# Editing a nanobody against a NIPSNAP family protein

The target is a NIPSNAP family protein from Chloroflexota.

Target sequence: MVIYNMRIYDLKPGKLEEYMSAMREVAVPLRREYGVPLAGWFYTEIGSINRIYHIWAYKDLEHYEQKKEEVYTDPRWVNEYIPRVLPLIESQYDQMVKSADFWNGFSEDTAFESD

Starting nanobody: QWQLVESGGGLVQAGGSLRLSCTASGFSKGIYLTGWYRQTAGNEREWVAFIFVTGSTNYADSVKGRFTISRDNAKNTVYLQMNSLKPEDTAVYYCATSDPDNPFSLSWGQGTPVTVSS

This is the structural model for those sequences.
Amino acid sequence: MVIYNMRIYDLKPGKLEEYMSAMREVAVPLRREYGVPLAGWFYTEIGSINRIYHIWAYKDLEHYEQKKEEVYTDPRWVNEYIPRVLPLIESQYDQMVKSADFWNGFSEDTAFESD
Amino acid sequence: QWQLVESGGGLVQAGGSLRLSCTASGFSKGIYLTGWYRQTAGNEREWVAFIFVTGSTNYADSVKGRFTISRDNAKNTVYLQMNSLKPEDTAVYYCATSDPDNPFSLSWGQGTPVTVSS
């Protein structure tokens, strides 16, 4: 059953583009390589400025734990991504969620194929 | 309860050395990274060095070649060996750690002051 990791970060003022550059250059391609599809990526237009929302899909909790370990220990994540982005983040919140039955979401058959 | 206990700060002459220690306990999810930040008067905390669960290390440019971060897994202790200290290194040094579920959510120590006199 597909499950989603919803991540909500508050960035330091003025750091959105710098964070998005690191995400675009490192985190998105790396997760794609590991077969972890992006389900959504948003930032606040009106309201809590400097807040981002990004959502990643997993086959189940075991897949989430496996891919988390693989991504978070990959040399590109550790040596390039973390040093670039950790100074930009004020706070982090995340949770595992499921999609409602009236929203189509991702299927296990095709969503997790590597590029 | 988790705890981070810092030690090793103090007064030292320029060119001297100090070793900071950070002992962690009570982190049931484990530790993903441990690092050191420092803060000078009137400025934001700045990153100094990190050591990751993999053993990989990263250093800020201002401390490369002078500072070494290391870990003793048997003692759950991370060390920051600070050599060739300069007056610019004067700061309160904070240990910080995260767990594998929340790598960007840091838990902070109380801070240990370091003064480097010229």
């Amino acid at each position: 059953m597909v499950i989603y990791n919803m991540r909500i970060y508050d960035l330091k003022p003025g750091k959105l583009e710098e964070y998005m550059s690191a995400m675009r250059e490192v985190a998105v391609p790396l997760r794609r390589e590991y077969g972890v599809p992006l389900a959504g990526w948003f930032y606040t237009e009106i309201g809590s400025i400097n807040r981002i929302y990004h959502i990643w899909a997993y086959k189940d909790l075991e897949h989430y734990e496996q891919k988390k370990e693989e991504v978070y220990t990959d040399p590109r994540w550790v040596n390039e991504y973390i040093p670039r982005v950790l100074p930009l983040i004020e706070s982090q919140y995340d949770q595992m969620v499921k999609s409602a039955d009236f929203w189509n979401g991702f299927s296990e058959d095709t969503a997790f194929e590597s590029d | 309860q988790w705890q981070l206990v810092e030690s090793g700060g103090g007064l030292v002459q320029a060119g001297g050395s100090l070793r900071l220690s950070c002992t962690a306990s009570g982190f049931s999810k484990g530790i993903y990274l441990t690092g050191w930040y420092r803060q000078t008067a009137g400025n934001e905390r700045e990153w100094v060095a990190f050591i990751f669960v993999t053993g990989s290390t990263n250093y800020a440019d201002s401390v490369k070649g002078r500072f070494t971060i290391s870990r003793d897994n048997a003692k759950n202790t991370v060390y920051l060996q600070m050599n060739s200290l300069k007056p610019e290194d004067t700061a309160v040094y904070y240990c910080a750690t995260s767990d594998p579920d929340n790598p960007f959510s840091l838990s902070w120590g109380q801070g240990t002051p370091v003064t480097v006199s010229s």

All structures and binding effects here are computed rather than measured.

## Pro100 to Gly, Pro103 to Ala, Phe104 to Pro

In the binder's CDR3 (numbered sequentially), Pro100 grazes target Lys68 and Tyr72, and Pro103 rests on Tyr72. Phe104 sits in a hydrophobic target patch including Ile82, Val85, Leu86 and Ile89, its backbone hydrogen-bonded to Gln92.

This candidate is predicted to bind far less tightly than the starting design, with no reliable binding geometry. Probably the loop changes shape as well as losing its aromatic anchor.

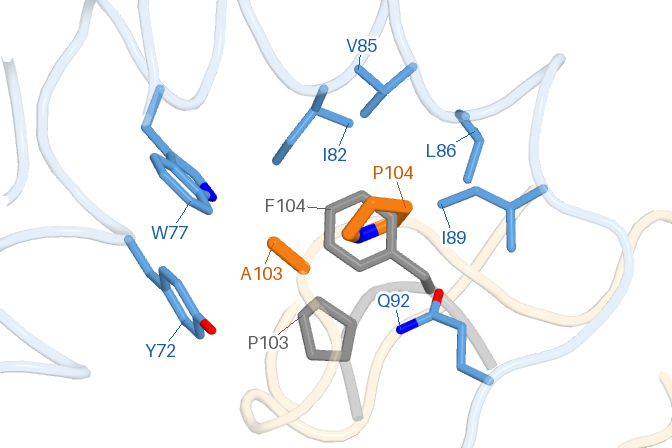
Phe104 to Pro and Pro103 to Ala near target Tyr72, Ile82 and Gln92, with old side chains gray, new ones orange and target residues blue. Throughout, dashed lines are the polar contacts of just the one model drawn; some don't hold up in repeat predictions, and the text doesn't count them.

## Phe52 to Leu

Phe52, in CDR2, lies against target Val78 and Ile82. The edit is expected to leave binding about as is, so the starting design remains the current lead. Leucine reaches the same pair, suggesting that this contact needs no ring.

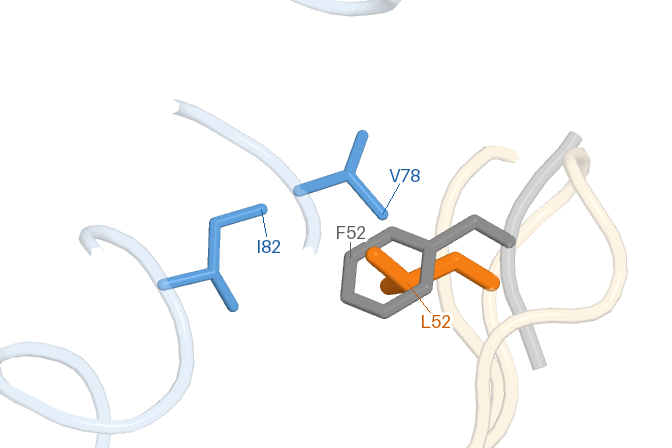
Phe52 to Leu beside target Val78 and Ile82.

## Leu33 to Met, Ser56 to Ala, Asn102 to Thr

The original residues only skim the target: Leu33 (CDR1) at Ile82 and Leu86, Ser56 (CDR2) at Val78 and Asn79, and Asn102 (CDR3) at Gln92 and Asp94.

After these edits, the binder shows a predicted gain in affinity and becomes the current lead. Met33 and Thr102 turn those glancing contacts into close ones, while Ala56 stays peripheral. Snugger packing is the likely reason, though no edit is isolated.

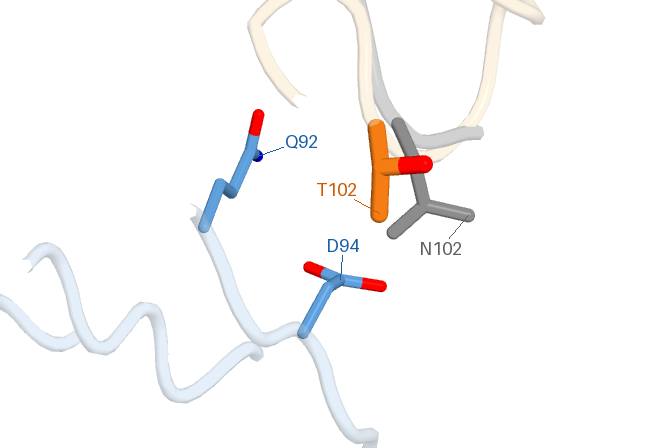
Asn102 to Thr beside target Gln92 and Asp94.

## Phe52 to Tyr, Thr102 to Ser, Phe104 to Leu

Binder Phe52 contacts target Val78 and Ile82, Thr102 meets Gln92 and Asp94, and Phe104 fills the hydrophobic patch. In modelled binding, this candidate underperforms the current lead.

Tyr52 keeps its partners, and Ser102 trades packing for a hydrogen bond to Asp94. Leu104 loses target Tyr9, Val85 and Gln92, so it may underfill the patch.

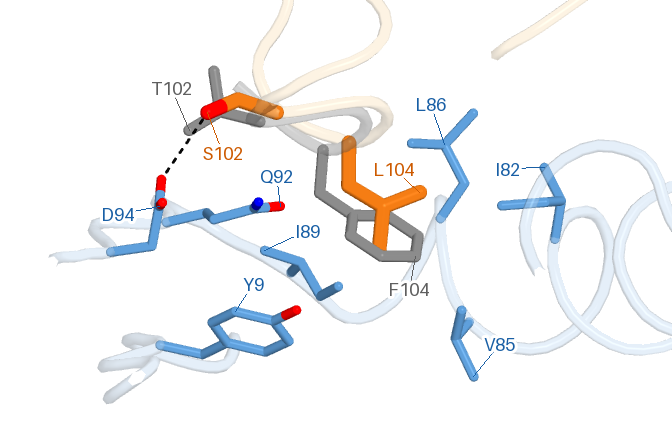
Phe104 to Leu and Thr102 to Ser near target Leu86, Gln92 and Asp94.

## Asn58 to Gly, Pro100 to Met, Leu106 to Phe

Asn58 (CDR2) hydrogen-bonds to the target's Val78 backbone and touches Pro83. In CDR3, Pro100 grazes Lys68 and Tyr72, and Leu106 has no stable partner. Computed binding is essentially unaltered, and the edits are dropped.

Met100 lies along target Lys68, Glu69 and Tyr72, and Phe106 reaches Leu86, but Gly58 loses contact. Gains and losses may cancel.

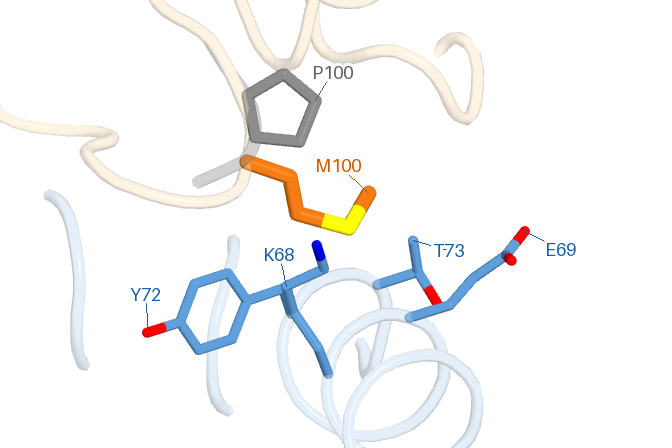
Pro100 to Met beside target Lys68, Glu69 and Tyr72.

## Asn58 to Tyr, Phe104 to Gln, Ser105 to Thr

Binder Asn58 holds target Val78 and Pro83, Phe104 occupies the hydrophobic patch, and Ser105 brushes Gln92. With these edits, binding is expected to be severely compromised.

No convincing complex emerges. Placing polar glutamine in the hydrophobic patch is a plausible cause.

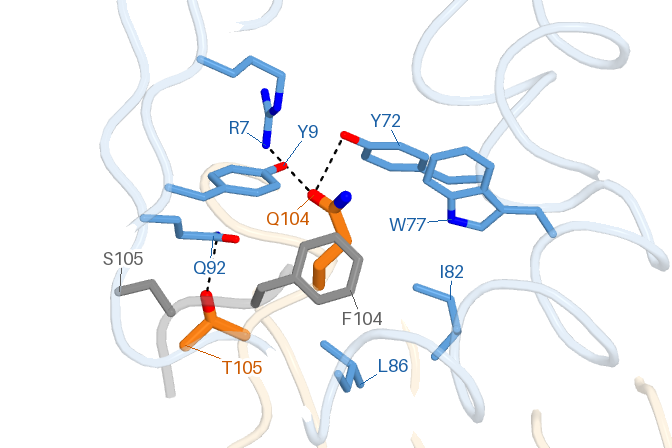
Phe104 to Gln and Ser105 to Thr near target Ile82, Leu86 and Gln92.

## Tyr32 to Trp, Phe52 to Val, Thr54 to Asp

Tyr32 (CDR1) leans on target Tyr72 and hydrogen-bonds to its backbone. In CDR2, Phe52 covers Val78 and Ile82, and Thr54 touches Thr73.

The variant is predicted to bind far less tightly than the current lead. Its placement is too uncertain for contacts to explain why, though losing tyrosine's hydroxyl or adding a charge beside Thr73 could be costly.

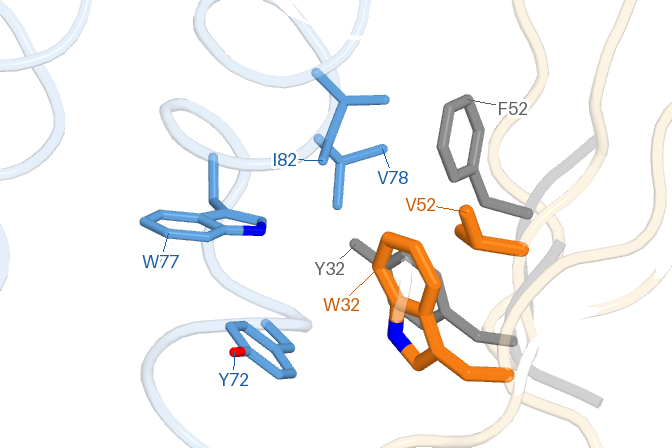
Tyr32 to Trp and Phe52 to Val near target Tyr72, Val78 and Ile82.

## Thr54 to Arg, Thr102 to Val, Phe104 to Val

Binder Thr54 meets target Thr73, Thr102 meets Gln92 and Asp94, and Phe104 spans the hydrophobic patch. These edits are expected to weaken binding greatly.

The binder finds no dependable orientation. Val104 is probably too short for the patch, although the other edits may contribute.

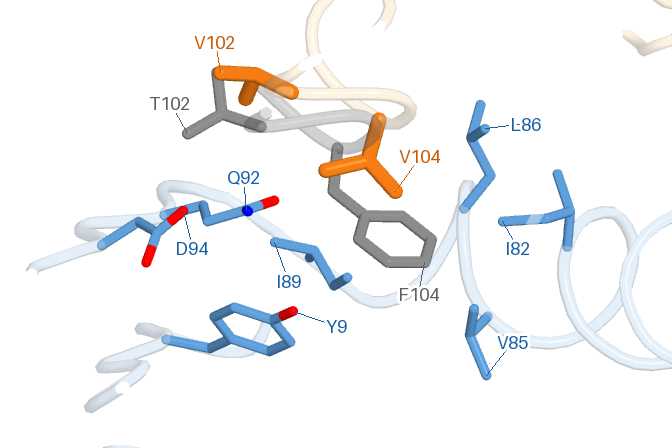
Phe104 to Val and Thr102 to Val near target Leu86, Gln92 and Asp94.

## Asp101 to Trp

Asp101, in CDR3, forms a salt bridge with target Lys68 while sitting near the like-charged Glu65. After this edit, the binder shows a predicted loss in affinity.

Tryptophan spreads over target Tyr64, Glu65 and Lys68, and binder Met33 leaves Ile82. The salt bridge seems worth more than the added surface.

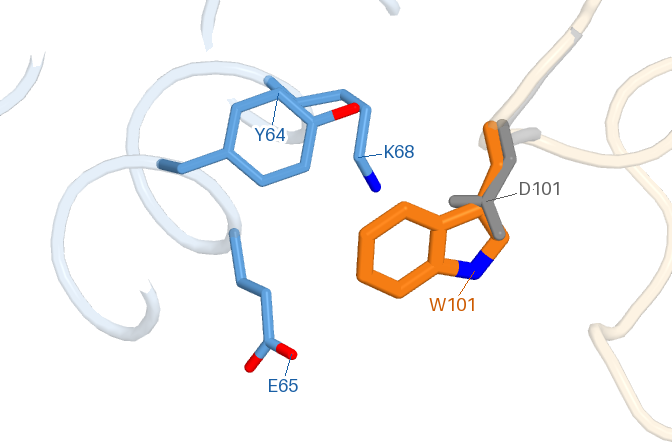
Asp101 to Trp beside target Tyr64, Glu65 and Lys68.

## Phe52 to Val, Asn58 to Tyr, Ser105 to Asn

Binder Phe52 and Asn58 both engage target Val78, while Ser105 skims Gln92. This candidate roughly matches the current lead in modelled binding and is set aside.

Val52 keeps Val78 and Ile82. Tyr58 hydrogen-bonds to the target backbone at Val78 and Asn79, as Asn105 does at Gln92. However, binder Glu44 loses its salt bridge to target Lys12, perhaps offsetting the gains.

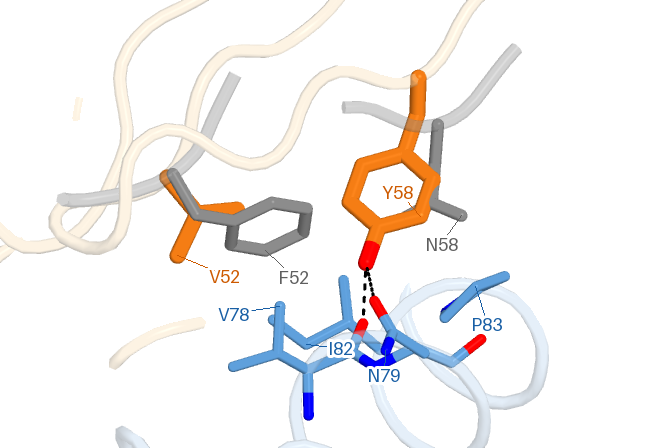
Asn58 to Tyr and Phe52 to Val near target Val78, Asn79, Ile82 and Pro83.

## Ser105 to Gln

Ser105, in CDR3, makes only faint contact with target Gln92. Computed binding is tighter with glutamine, which joins the current lead.

The longer side chain apparently bridges a gap, touching target Ser91 and hydrogen-bonding to the Gln92 backbone. Binder Asp101 also gains a hydrogen bond to target Tyr64.

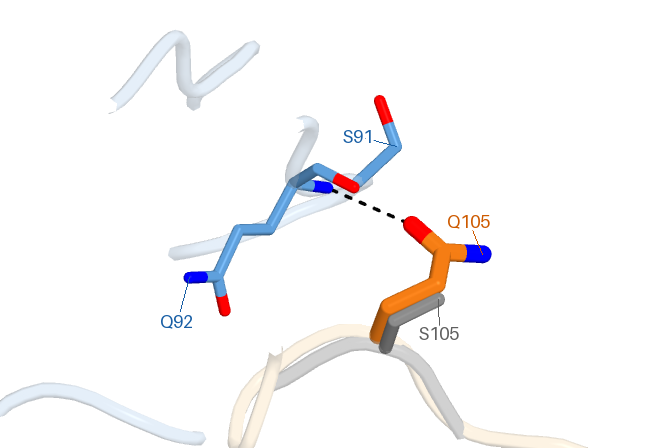
Ser105 to Gln beside target Ser91 and Gln92.

## Phe50 to Ser, Ala56 to Leu, Gln105 to Tyr

In CDR2, Phe50 rests on target Leu86 and Ala56 grazes Val78, while CDR3's Gln105 holds Ser91 and Gln92. If these edits were made, predicted binding would suffer badly.

Leu56 settles against Val78, but Ser50 loses contact and Tyr105 merely brushes Gln92. Binder Glu44, Asn58 and Asp101 also lose polar contacts, suggesting widespread loosening.

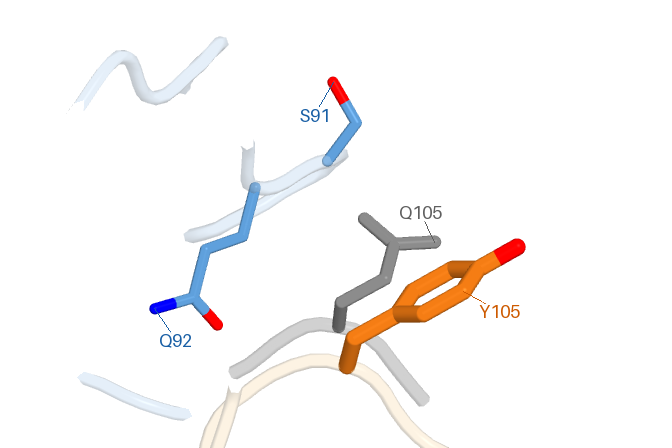
Gln105 to Tyr beside target Ser91 and Gln92.

## Pro100 to Met

Binder Pro100 lightly touches target Lys68 and Tyr72. The variant is predicted to bind about as tightly as the current lead and is not kept.

Methionine fits more closely against both, while binder Leu106 loses its contact with target Leu86. Extra packing here seems to add little alone.

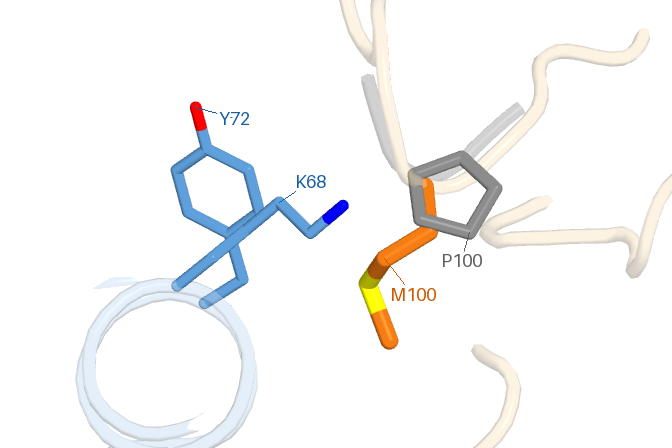
Pro100 to Met beside target Lys68 and Tyr72.

## Thr57 to Ala, Asn58 to Gly, Pro100 to Met

Binder Thr57 (CDR2) has no lasting contact, Asn58 hydrogen-bonds to the target's Val78 backbone, and Pro100 skims Lys68 and Tyr72. The edits are expected to weaken binding.

Met100 meets target Glu69, neither Ala57 nor Gly58 engages, and binder Asp101 loses its bond to Tyr64. Since Met100 alone is neutral, the CDR2 edits are the likelier cause.

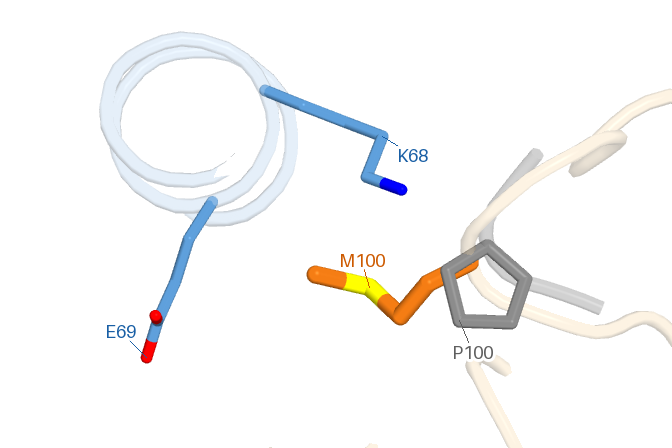
Pro100 to Met beside target Lys68 and Glu69.

## Asp101 to Tyr, Thr102 to Ile, Phe104 to Trp

Binder Asp101 bonds with target Arg7, Tyr64 and Lys68, Thr102 contacts Gln92 and Asp94, and Phe104 fills the hydrophobic patch. After these edits, predicted affinity falls.

Ile102 and Trp104 retain their partners, with Trp104 adding a hydrogen bond to target Tyr9. Tyr101 hydrogen-bonds to Glu65 but forfeits the Lys68 salt bridge, which is probably the main cost.

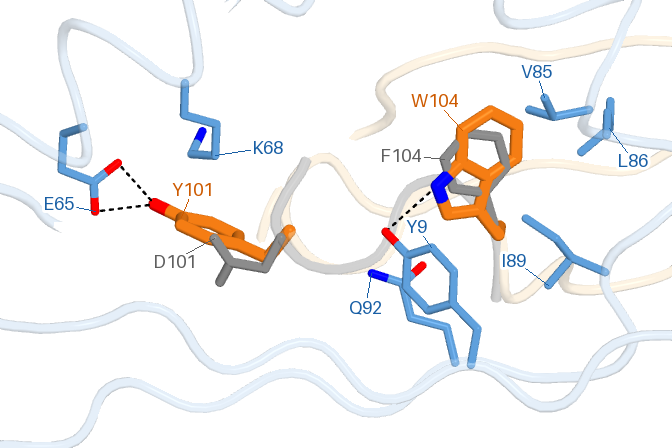
Phe104 to Trp and Asp101 to Tyr near target Tyr9, Glu65, Lys68 and Leu86.

## Phe52 to Ile, Val53 to Tyr, Pro100 to Met

In CDR2, Phe52 covers target Val78 and Ile82, and Val53 hardly reaches Thr73. Binder Pro100 grazes Lys68 and Tyr72. This candidate far outperforms the current lead in modelled binding and replaces it.

Tyr53 lies against target Thr73 and hydrogen-bonds to Glu69, Met100 contacts Lys68, and Ile52 touches only lightly. Binder framework residue Trp47 gains target Pro83 and Leu86. Tyrosine's reach may explain the gain, but the edits could be cooperating.

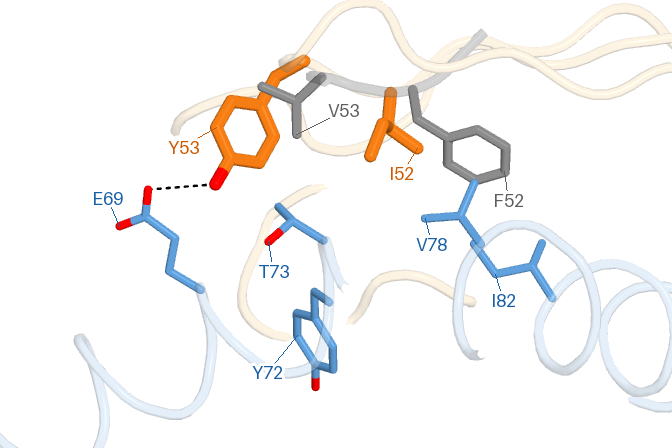
Phe52 to Ile and Val53 to Tyr near target Glu69, Thr73 and Val78.

## Phe50 to Val, Met100 to Trp, Asp101 to Lys

Binder Phe50 now covers target Val78, Ile82 and Pro83, while Met100 and Asp101 both engage Lys68. Computed binding is much weaker.

Val50 loses contact, Trp100 shifts to target Tyr72, and Lys101 gives up aspartate's bonds. Repulsion from Lys68 plausibly compounds the lost packing.

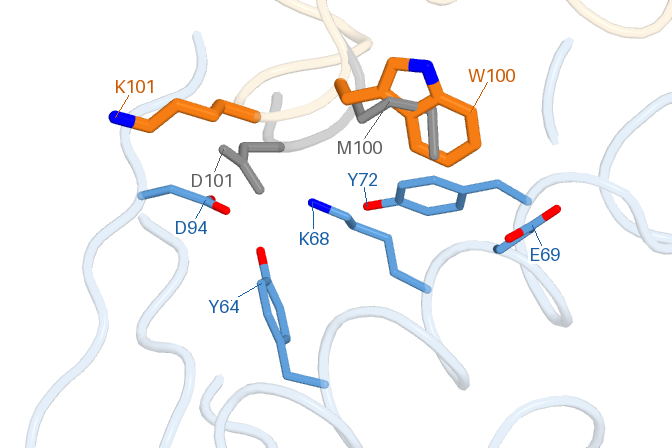
Asp101 to Lys and Met100 to Trp near target Tyr64, Lys68 and Tyr72.

## Ile52 to Val, Asn58 to Asp, Asp101 to Ala

Binder Ile52 and Asn58 sit loosely near target Val78, while Asp101 bonds with Arg7, Tyr64 and Lys68. With these edits, binding is predicted to be heavily compromised.

Val52 contacts Val78 and Asp58 stays peripheral. Ala101 makes none of aspartate's bonds, the likeliest source of the loss.

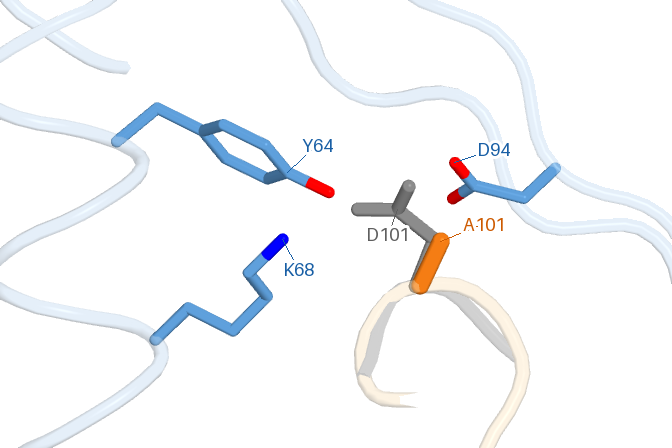
Asp101 to Ala near target Tyr64, Lys68 and Asp94.

## What this target wants from a binder

The best design carries Leu33 to Met, Phe52 to Ile, Val53 to Tyr, Ser56 to Ala, Pro100 to Met, Asn102 to Thr and Ser105 to Gln. It is predicted to bind far better than the start, with a confidently modelled interface.

Final nanobody: QWQLVESGGGLVQAGGSLRLSCTASGFSKGIYMTGWYRQTAGNEREWVAFIIYTGATNYADSVKGRFTISRDNAKNTVYLQMNSLKPEDTAVYYCATSDMDTPFQLSWGQGTPVTVSS

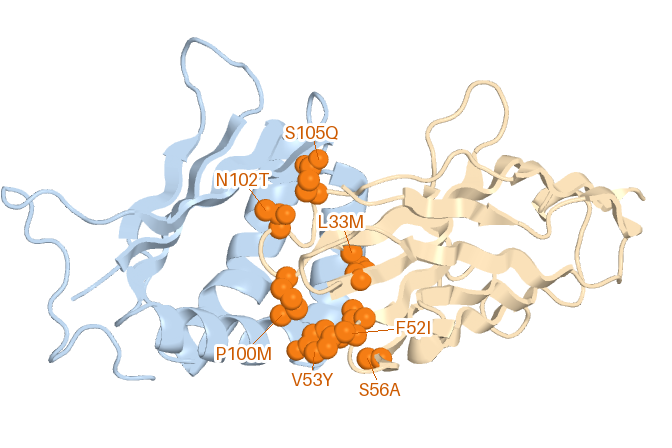
The final complex, with the target pale blue, the binder pale orange and side chains that differ from the start as orange spheres.

The predictions favor two CDR3 anchors: aromatic Phe104 in the target's Ile82, Val85, Leu86 and Ile89 patch, and acidic Asp101 opposite Lys68. Nearby, they favor a long polar side chain, Gln105, reaching the target's Gln92 backbone.

Binder Tyr32 holds target Tyr72 from start to finish. Grouped edits support Tyr53 reaching target Glu69, Met33 against Ile82, and Thr102 against Gln92 and Asp94. Binder position 52 accepts several hydrophobic residues, whereas position 50 seems to need bulk.

The predictions argue against small or polar residues at binder position 104, shrinking Phe50, and trading Asp101's charge for a larger contact surface.